# Side-chain replacements in a minibinder against a STAS domain-containing protein

The target is a STAS domain-containing protein from Flavobacteriaceae.

Target sequence: MALQISEKKGIFYLKGKINCTTVKSFITYFEHYISQNKKTVINLDKIKEIDSDGLKAIKKLRALAIKNQKIFSTIGNGAKDIFNRLNPAS

Starting binder sequence: NDDDRAVLRIFAFDEDEEGEVNVIIHVRLRDDDEDRRFVYVAGGVRPRNIRRLRRRFARVIRRALREGEEIEELMDRLMDLLEEFIEN

Computed backbone of the complex, before any changes:
Amino acid sequence: MALQISEKKGIFYLKGKINCTTVKSFITYFEHYISQNKKTVINLDKIKEIDSDGLKAIKKLRALAIKNQKIFSTIGNGAKDIFNRLNPAS
Amino acid sequence: NDDDRAVLRIFAFDEDEEGEVNVIIHVRLRDDDEDRRFVYVAGGVRPRNIRRLRRRFARVIRRALREGEEIEELMDRLMDLLEEFIEN
């Protein structure tokens, strides 16, 4: 039910869940980081769950970064699954 | 020098109608060649338990530093500990 966020060499490694119980803190943490930095990279390899609230949160952070001329990227196997669910053209 | 190998800060915010808050827990460890920072976030935490949560996090961290526990194992242990404080 919790979310762990660790940073190593400029990449954030997330473990746990991004869902209704963690999403508000997730947004709060990364909104602050995006405001202070030009680039934010999140590795989702260890994420066990992203529900609809989690997907909306990622979309919100991406939109915020674009609006403020910042770079926001998600990487890892979880990111591929997220993008497929957001863009089901395949 | 004798107190800054570990920094632990807890922020609590947005109490809901059930009286539970969101927490953000920052951990920073400076040990020899490493300066590691990691964060735990969760909702559904009772405010009355935050002092106990802090004490238990601090105890686990101090023991890990004293015994040389690998950081990845410590990070997992702290995750499991936080889960004990989340209401369902």
């Amino acid at each position: 039910m919790a979310l762990q966020i660790s940073e190593k060499k400029g990449i954030f490694y997330l473990k746990g869940k991004i869902n209704c119980t963690t999403v508000k803190s997730f947004i709060t943490y990364f909104e602050h980081y995006i405001s202070q930095n030009k680039k934010t990279v999140i590795n989702l390899d260890k994420i066990k769950e992203i529900d609809s609230d989690g997907l909306k949160a990622i979309k919100k952070l991406r939109a915020l970064a674009i609006k403020n001329q910042k770079i926001f990227s998600t990487i890892g196997n979880g990111a591929k699954d997220i993008f497929n669910r957001l863009n089901p053209a395949s | 020098n004798d107190d800054d190998r570990a920094v632990l800060r807890i922020f609590a915010f947005d109490e809901d109608e059930e009286g539970e808050v969101n927490v953000i827990i920052h951990v920073r460890l400076r040990d020899d060649d490493e300066d590691r920072r990691f964060v735990y976030v969760a909702g559904g935490v009772r405010p009355r338990n935050i002092r106990r949560l802090r004490r238990r996090f601090a105890r686990v961290i101090r023991r890990a530093l004293r015994e040389g526990e690998e950081i990845e194992e410590l990070m997992d242990r702290l995750m499991d500990l936080l889960e004990e404080f989340i209401e369902n």

All structures and outcomes here are computed rather than measured, with each effect judged by comparing predicted interfaces.

1. The first variant is D14->G, in a binder loop where the aspartate lies against target K24 and forms a salt bridge with it. Predicted binding is about the same, so the starting design remains the parent. Glycine makes no lasting contact with the target, which suggests that this charge pair adds little.

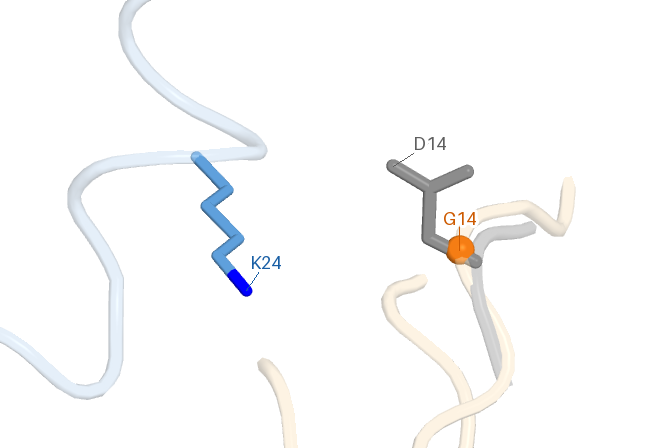
Binder D14->G near target K24, with the old side chain in gray, the new one in orange and the target's residues in blue. Throughout, dashed lines are the polar contacts of just the one model drawn; the text counts only contacts that most of the models share.

2. V41->A shortens a residue in binder strand 3 that pairs its backbone with target L3 and rests against L3 and S25. The replacement is computed to be favorable, and this variant becomes the parent. Alanine keeps the same contacts, so they do not explain the gain. Possibly a smaller side chain lets the paired strands settle together more easily.

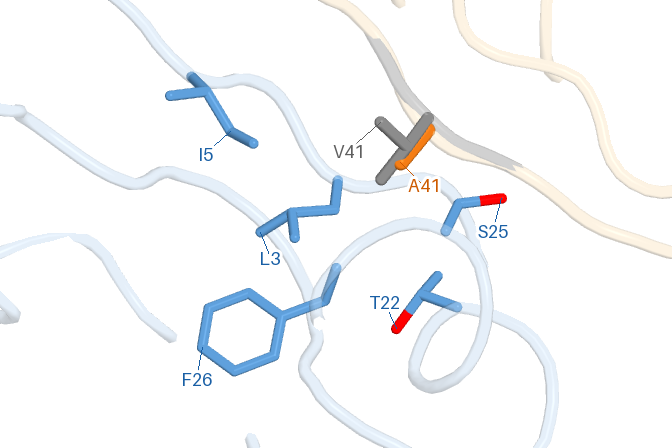
Binder V41->A among target L3, I5, T22, S25 and F26.

3. F13->M and F38->H replace two binder phenylalanines: F13 in strand 1 leans on target S25 and T28, and F38 in strand 3 on target S6. The variant is predicted to bind worse and is dropped. H38 adds a hydrogen bond to S6 and binder R37 engages target E7, but M13 loses its hold on the target helix. That loss may outweigh the polar gains, though neither replacement is tested alone.

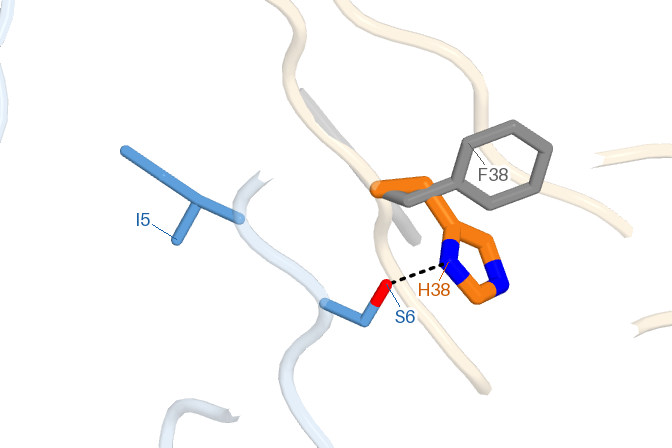
Binder F38->H with target I5 and S6.

4. D76->A removes a carboxylate in binder helix 2 that forms a salt bridge with target K15. The computed effect is neutral, and the parent stays. Alanine only grazes target Q4. The binder backbone gains a hydrogen bond from A42 to target S25 and loses one from M75 to Q4, so the salt bridge seems either dispensable or readily compensated.

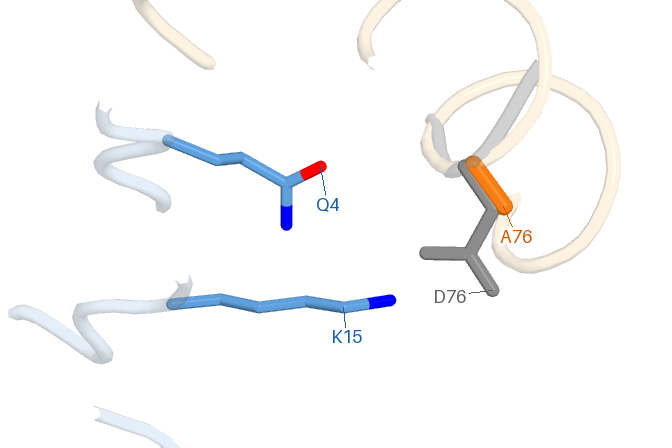
Binder D76->A with target Q4 and K15.

5. E18->R reverses the charge of a binder loop residue with no stable target contact, while F38->I replaces the ring lying on target S6. Together they are predicted to bind better, and both are carried forward. R18 still has no regular partner, whereas I38 reaches target Q4 as well as S6, and binder R37 pairs its backbone with target E7. Beta-branched residues such as isoleucine suit strands, which could help, but the charge reversal may also contribute.

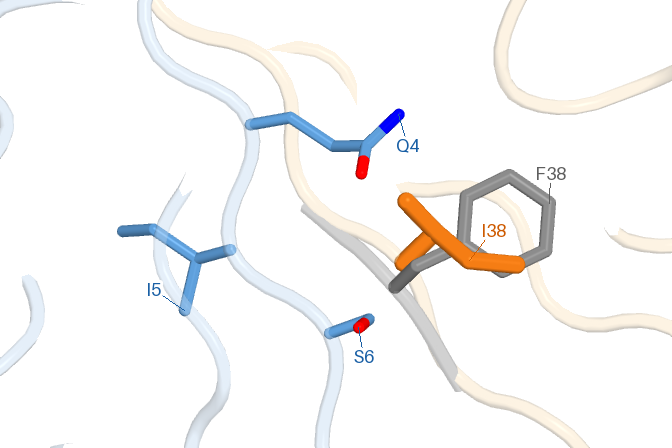
Binder F38->I with target Q4, I5 and S6.

6. V39->Y puts an aromatic ring in binder strand 3, where valine pairs its backbone with target I5 and sits against target Y29. This is computed to be strongly unfavorable and is discarded. Tyrosine preserves both interactions, but binder H26 loses its contact with Y29. The ring probably crowds a space that valine already fills well.

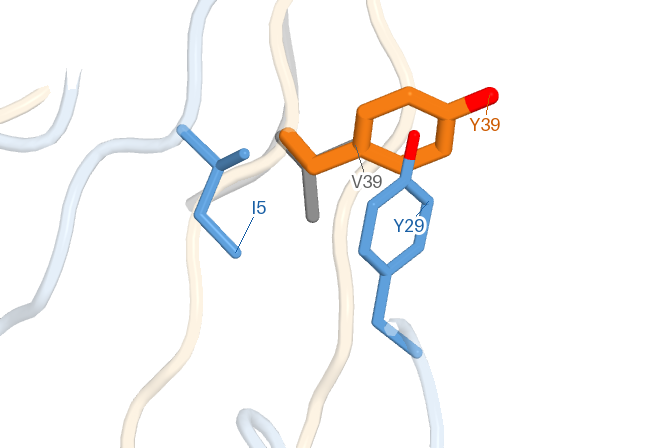
Binder V39->Y with target I5 and Y29.

7. Y40->F takes the hydroxyl off a tyrosine in binder strand 3 that both lies against target Q4 and hydrogen bonds to it. The variant is predicted to bind worse, so tyrosine stays. Phenylalanine still touches Q4 but cannot make the bond, and new contacts from binder V39 to target I5 and binder E83 to target M1 do not compensate. The hydroxyl therefore appears useful beside this polar glutamine.

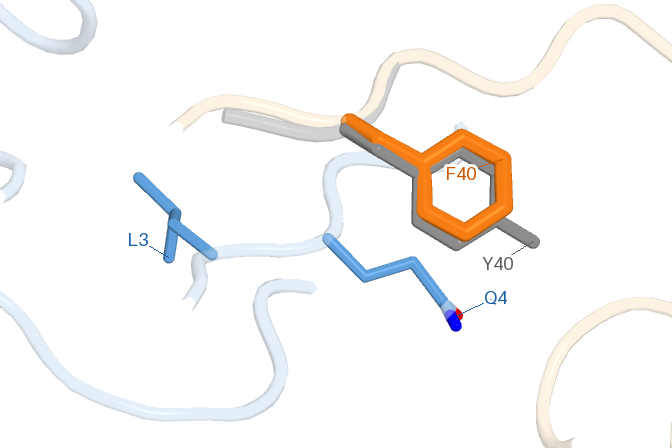
Binder Y40->F with target L3 and Q4.

8. I38->M and D76->H alter the binder's strand contact with target Q4 and S6 and its salt bridge with target K15. The pair is computed to be unfavorable and is not kept. M38 touches only S6, H76 hydrogen bonds to K15, and binder M75 loses its backbone bond to Q4. Since alanine at 76 is tolerated, losing the branched isoleucine is a plausible cause, although histidine could carry its own cost.

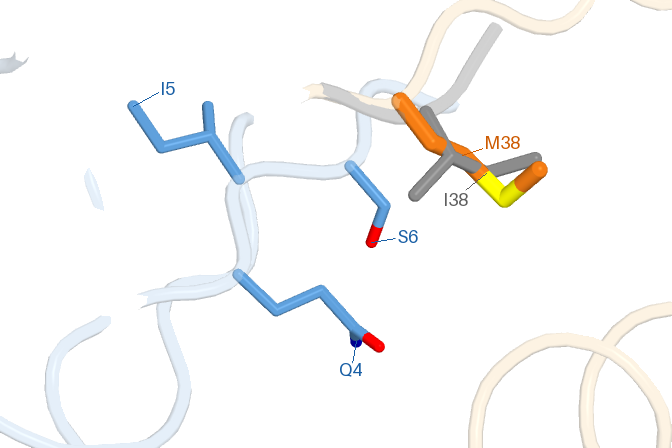
Binder I38->M with target Q4, I5 and S6.

9. M75->Q introduces an amide in binder helix 2, where methionine contacts target Q4 and bonds to it through the backbone. Predicted binding hardly moves, leaving the parent in place. Glutamine also touches and hydrogen bonds to Q4. Elsewhere, among other shifts, binder I24 gains target Y29 while binder I38 loses target S6, so the changes may simply balance.

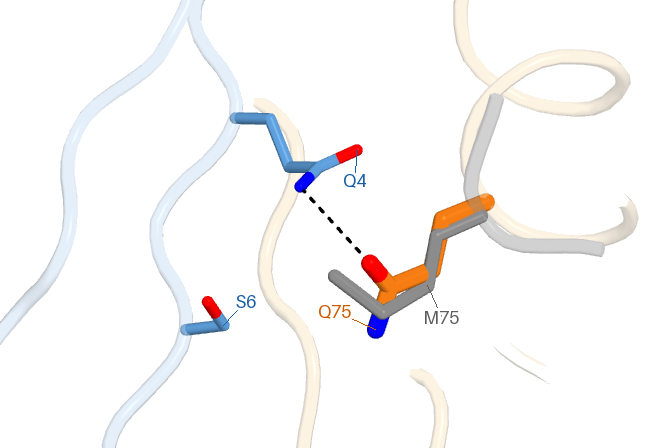
Binder M75->Q with target Q4 and S6.

10. R36->Q and Y40->L both fall in binder strand 3, where R36 sits near the like charge of target K8 and Y40 engages target Q4. The variant is predicted to bind far worse and is set aside. No reliable bound arrangement emerges, so there are no new contacts to interpret. Removing a repulsion would ordinarily help, which casts suspicion on the loss of tyrosine without isolating it.

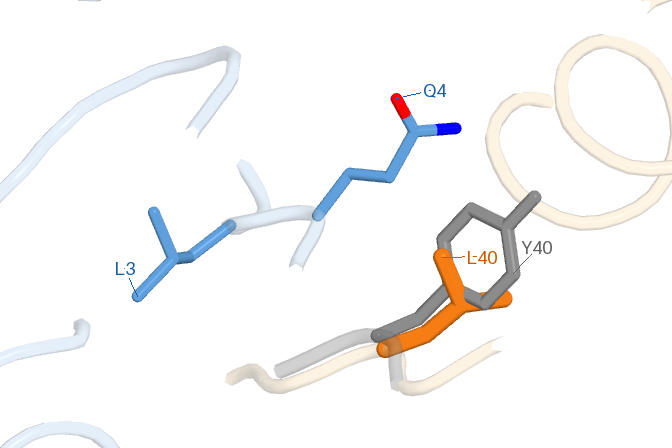
Binder Y40->L with target L3 and Q4.

11. D14->Q and Y40->I replace the binder's salt-bridge partner for target K24 and its ring against target Q4. The combination is computed to be highly unfavorable, and the parent is retained. Q14 merely brushes K24, I40 scarcely reaches target L3 and Q4, and binder I38 comes away from target Q4 and S6. Because glycine at 14 is tolerated, the likelier explanation is that isoleucine lacks the reach and hydroxyl of tyrosine.

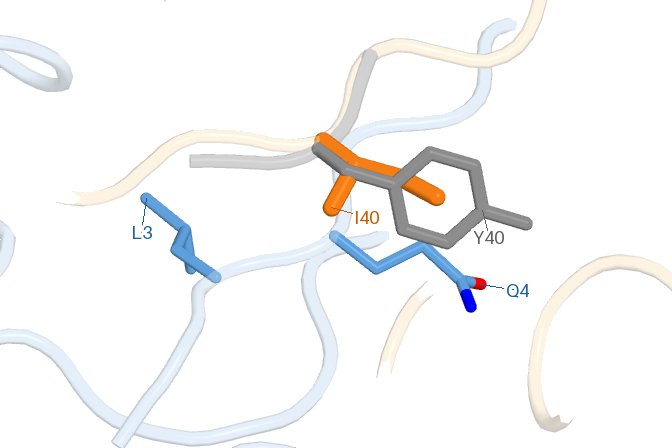
Binder Y40->I with target L3 and Q4.

12. V23->Q changes a residue of binder strand 2 that only skims target S25, and D76->L replaces the aspartate paired with target K15. This variant is predicted to bind worse and goes no further. Q23 and L76 make only faint contact with those same partners. The missing salt bridge is an insufficient explanation, given the alanine result. Glutamine may suit the strand less well, or leucine may sit poorly beside a charged lysine.

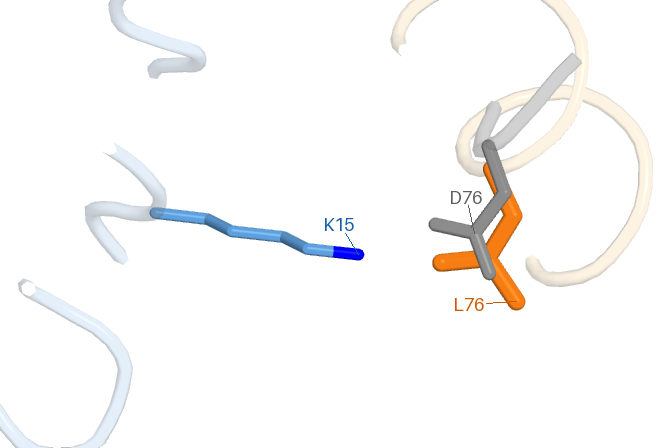
Binder D76->L with target K15.

13. G43->T adds a side chain where binder strand 3 pairs with the backbone of target T21, and M79->L reshapes a helix 2 residue lying across target A2, L3 and Q4. The result is computed to be very unfavorable, so neither is adopted. T43 keeps the backbone bond and presses on T21, L79 trades L3 for target K15, and binder M75 loses its backbone bond to Q4. Crowding at 43 or the loss of methionine's flexible reach could be responsible.

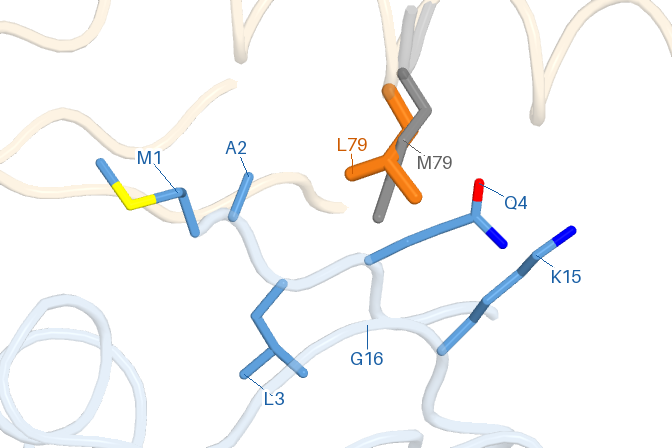
Binder M79->L among target M1, A2, L3, Q4, K15 and G16.

14. E83->D shortens an acidic residue in binder helix 2 that touches target M1 and hydrogen bonds to the backbone of target A2. The variant is predicted to bind better and becomes the parent. Aspartate keeps both interactions, while binder I24, V39 and A41 pick up contacts with target Y29, I5 and L3, respectively. Making the same bond with a shorter side chain may let the binder sit more snugly.

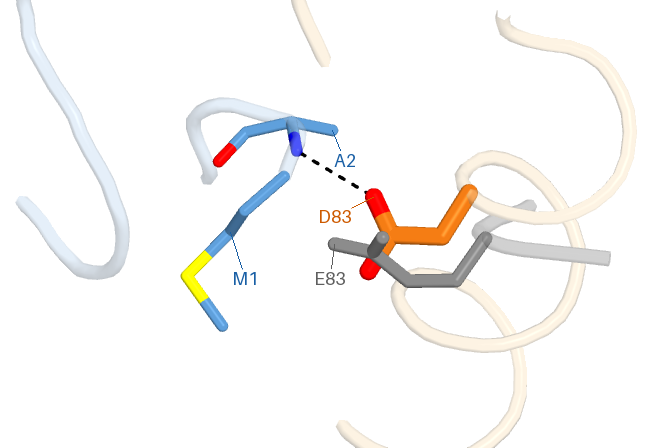
Binder E83->D with target M1 and A2.

15. N49->E adds a negative charge in binder helix 1, at a position with no persistent target contact. It is predicted to bind much worse, and asparagine is kept. The binder can no longer be placed on the target with confidence. Direct contacts do not explain this, though an effect on the binder's own fold is possible.

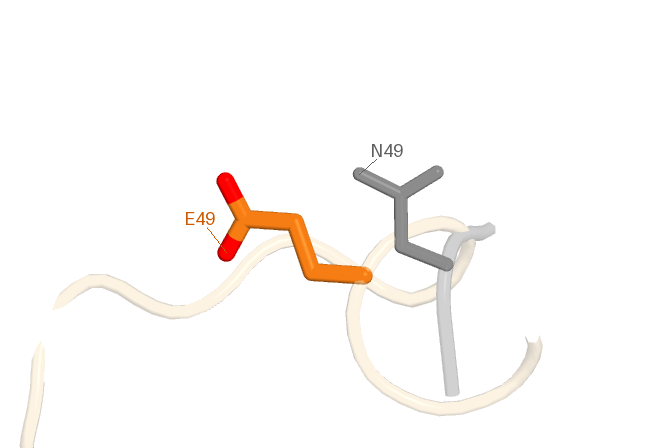
Binder N49->E, with the variant laid onto the parent's pose and no target residue close enough to draw.

16. F11->D swaps a ring for a carboxylate in binder strand 1, where phenylalanine does not consistently touch the target. Computed binding is essentially unchanged, and the parent stands. Aspartate finds no stable partner either, which fits a position outside the interface.

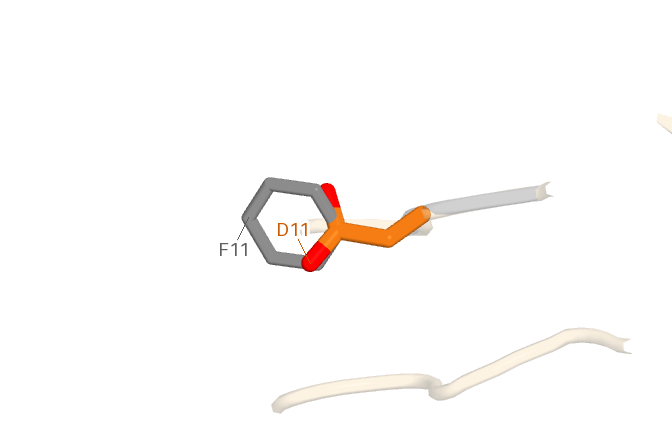
Binder F11->D, with no target residue near enough to be shown.

The best design overall is variant 14, which carries E18->R, F38->I, V41->A and E83->D. It is predicted to bind far better than the starting design, and its interface is modelled with confidence.

Final binder sequence: NDDDRAVLRIFAFDEDERGEVNVIIHVRLRDDDEDRRIVYAAGGVRPRNIRRLRRRFARVIRRALREGEEIEELMDRLMDLLDEFIEN

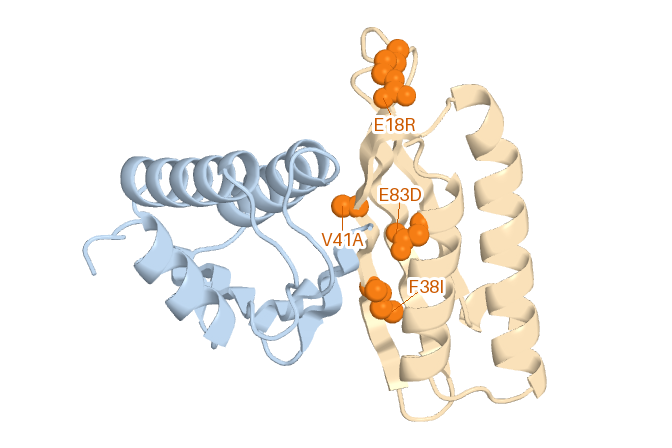
The whole final complex, with the target in pale blue, the binder in pale orange and the side chains that differ from the start as orange spheres.

The predictions favor a binder that lays strand 3 along the target's first strand, with backbone bonds from binder V39 and A41 to target I5 and L3, and from binder G43 to target T21. Side chains facing the target helix do best when compact: alanine over valine at 41, and valine over tyrosine at 39. On the strand's other face, tyrosine is preferred at 40 against target Q4, although its hydrogen bond is absent from the final model. Isoleucine at 38 appears to suit target Q4 and S6, with the caveat that it arrives together with R18.

On one flank, binder F13, I24 and H26 supply rings and hydrophobic surface to the target helix around K24, S25, T28 and Y29. On the other, binder M79, L82 and I86 cover the target's N-terminal residues, and a short acid at 83 is favored for bonding to the backbone of target A2.

The salt bridges from binder D14 and D76 can each be removed at little predicted cost. The predictions argue against a bulky ring at 39, replacing Y40, and glutamate at 49, even though that last position has no steady target contact. On the weaker evidence of paired replacements, they also favor leaving binder F13, V23, G43 and M79 as they are.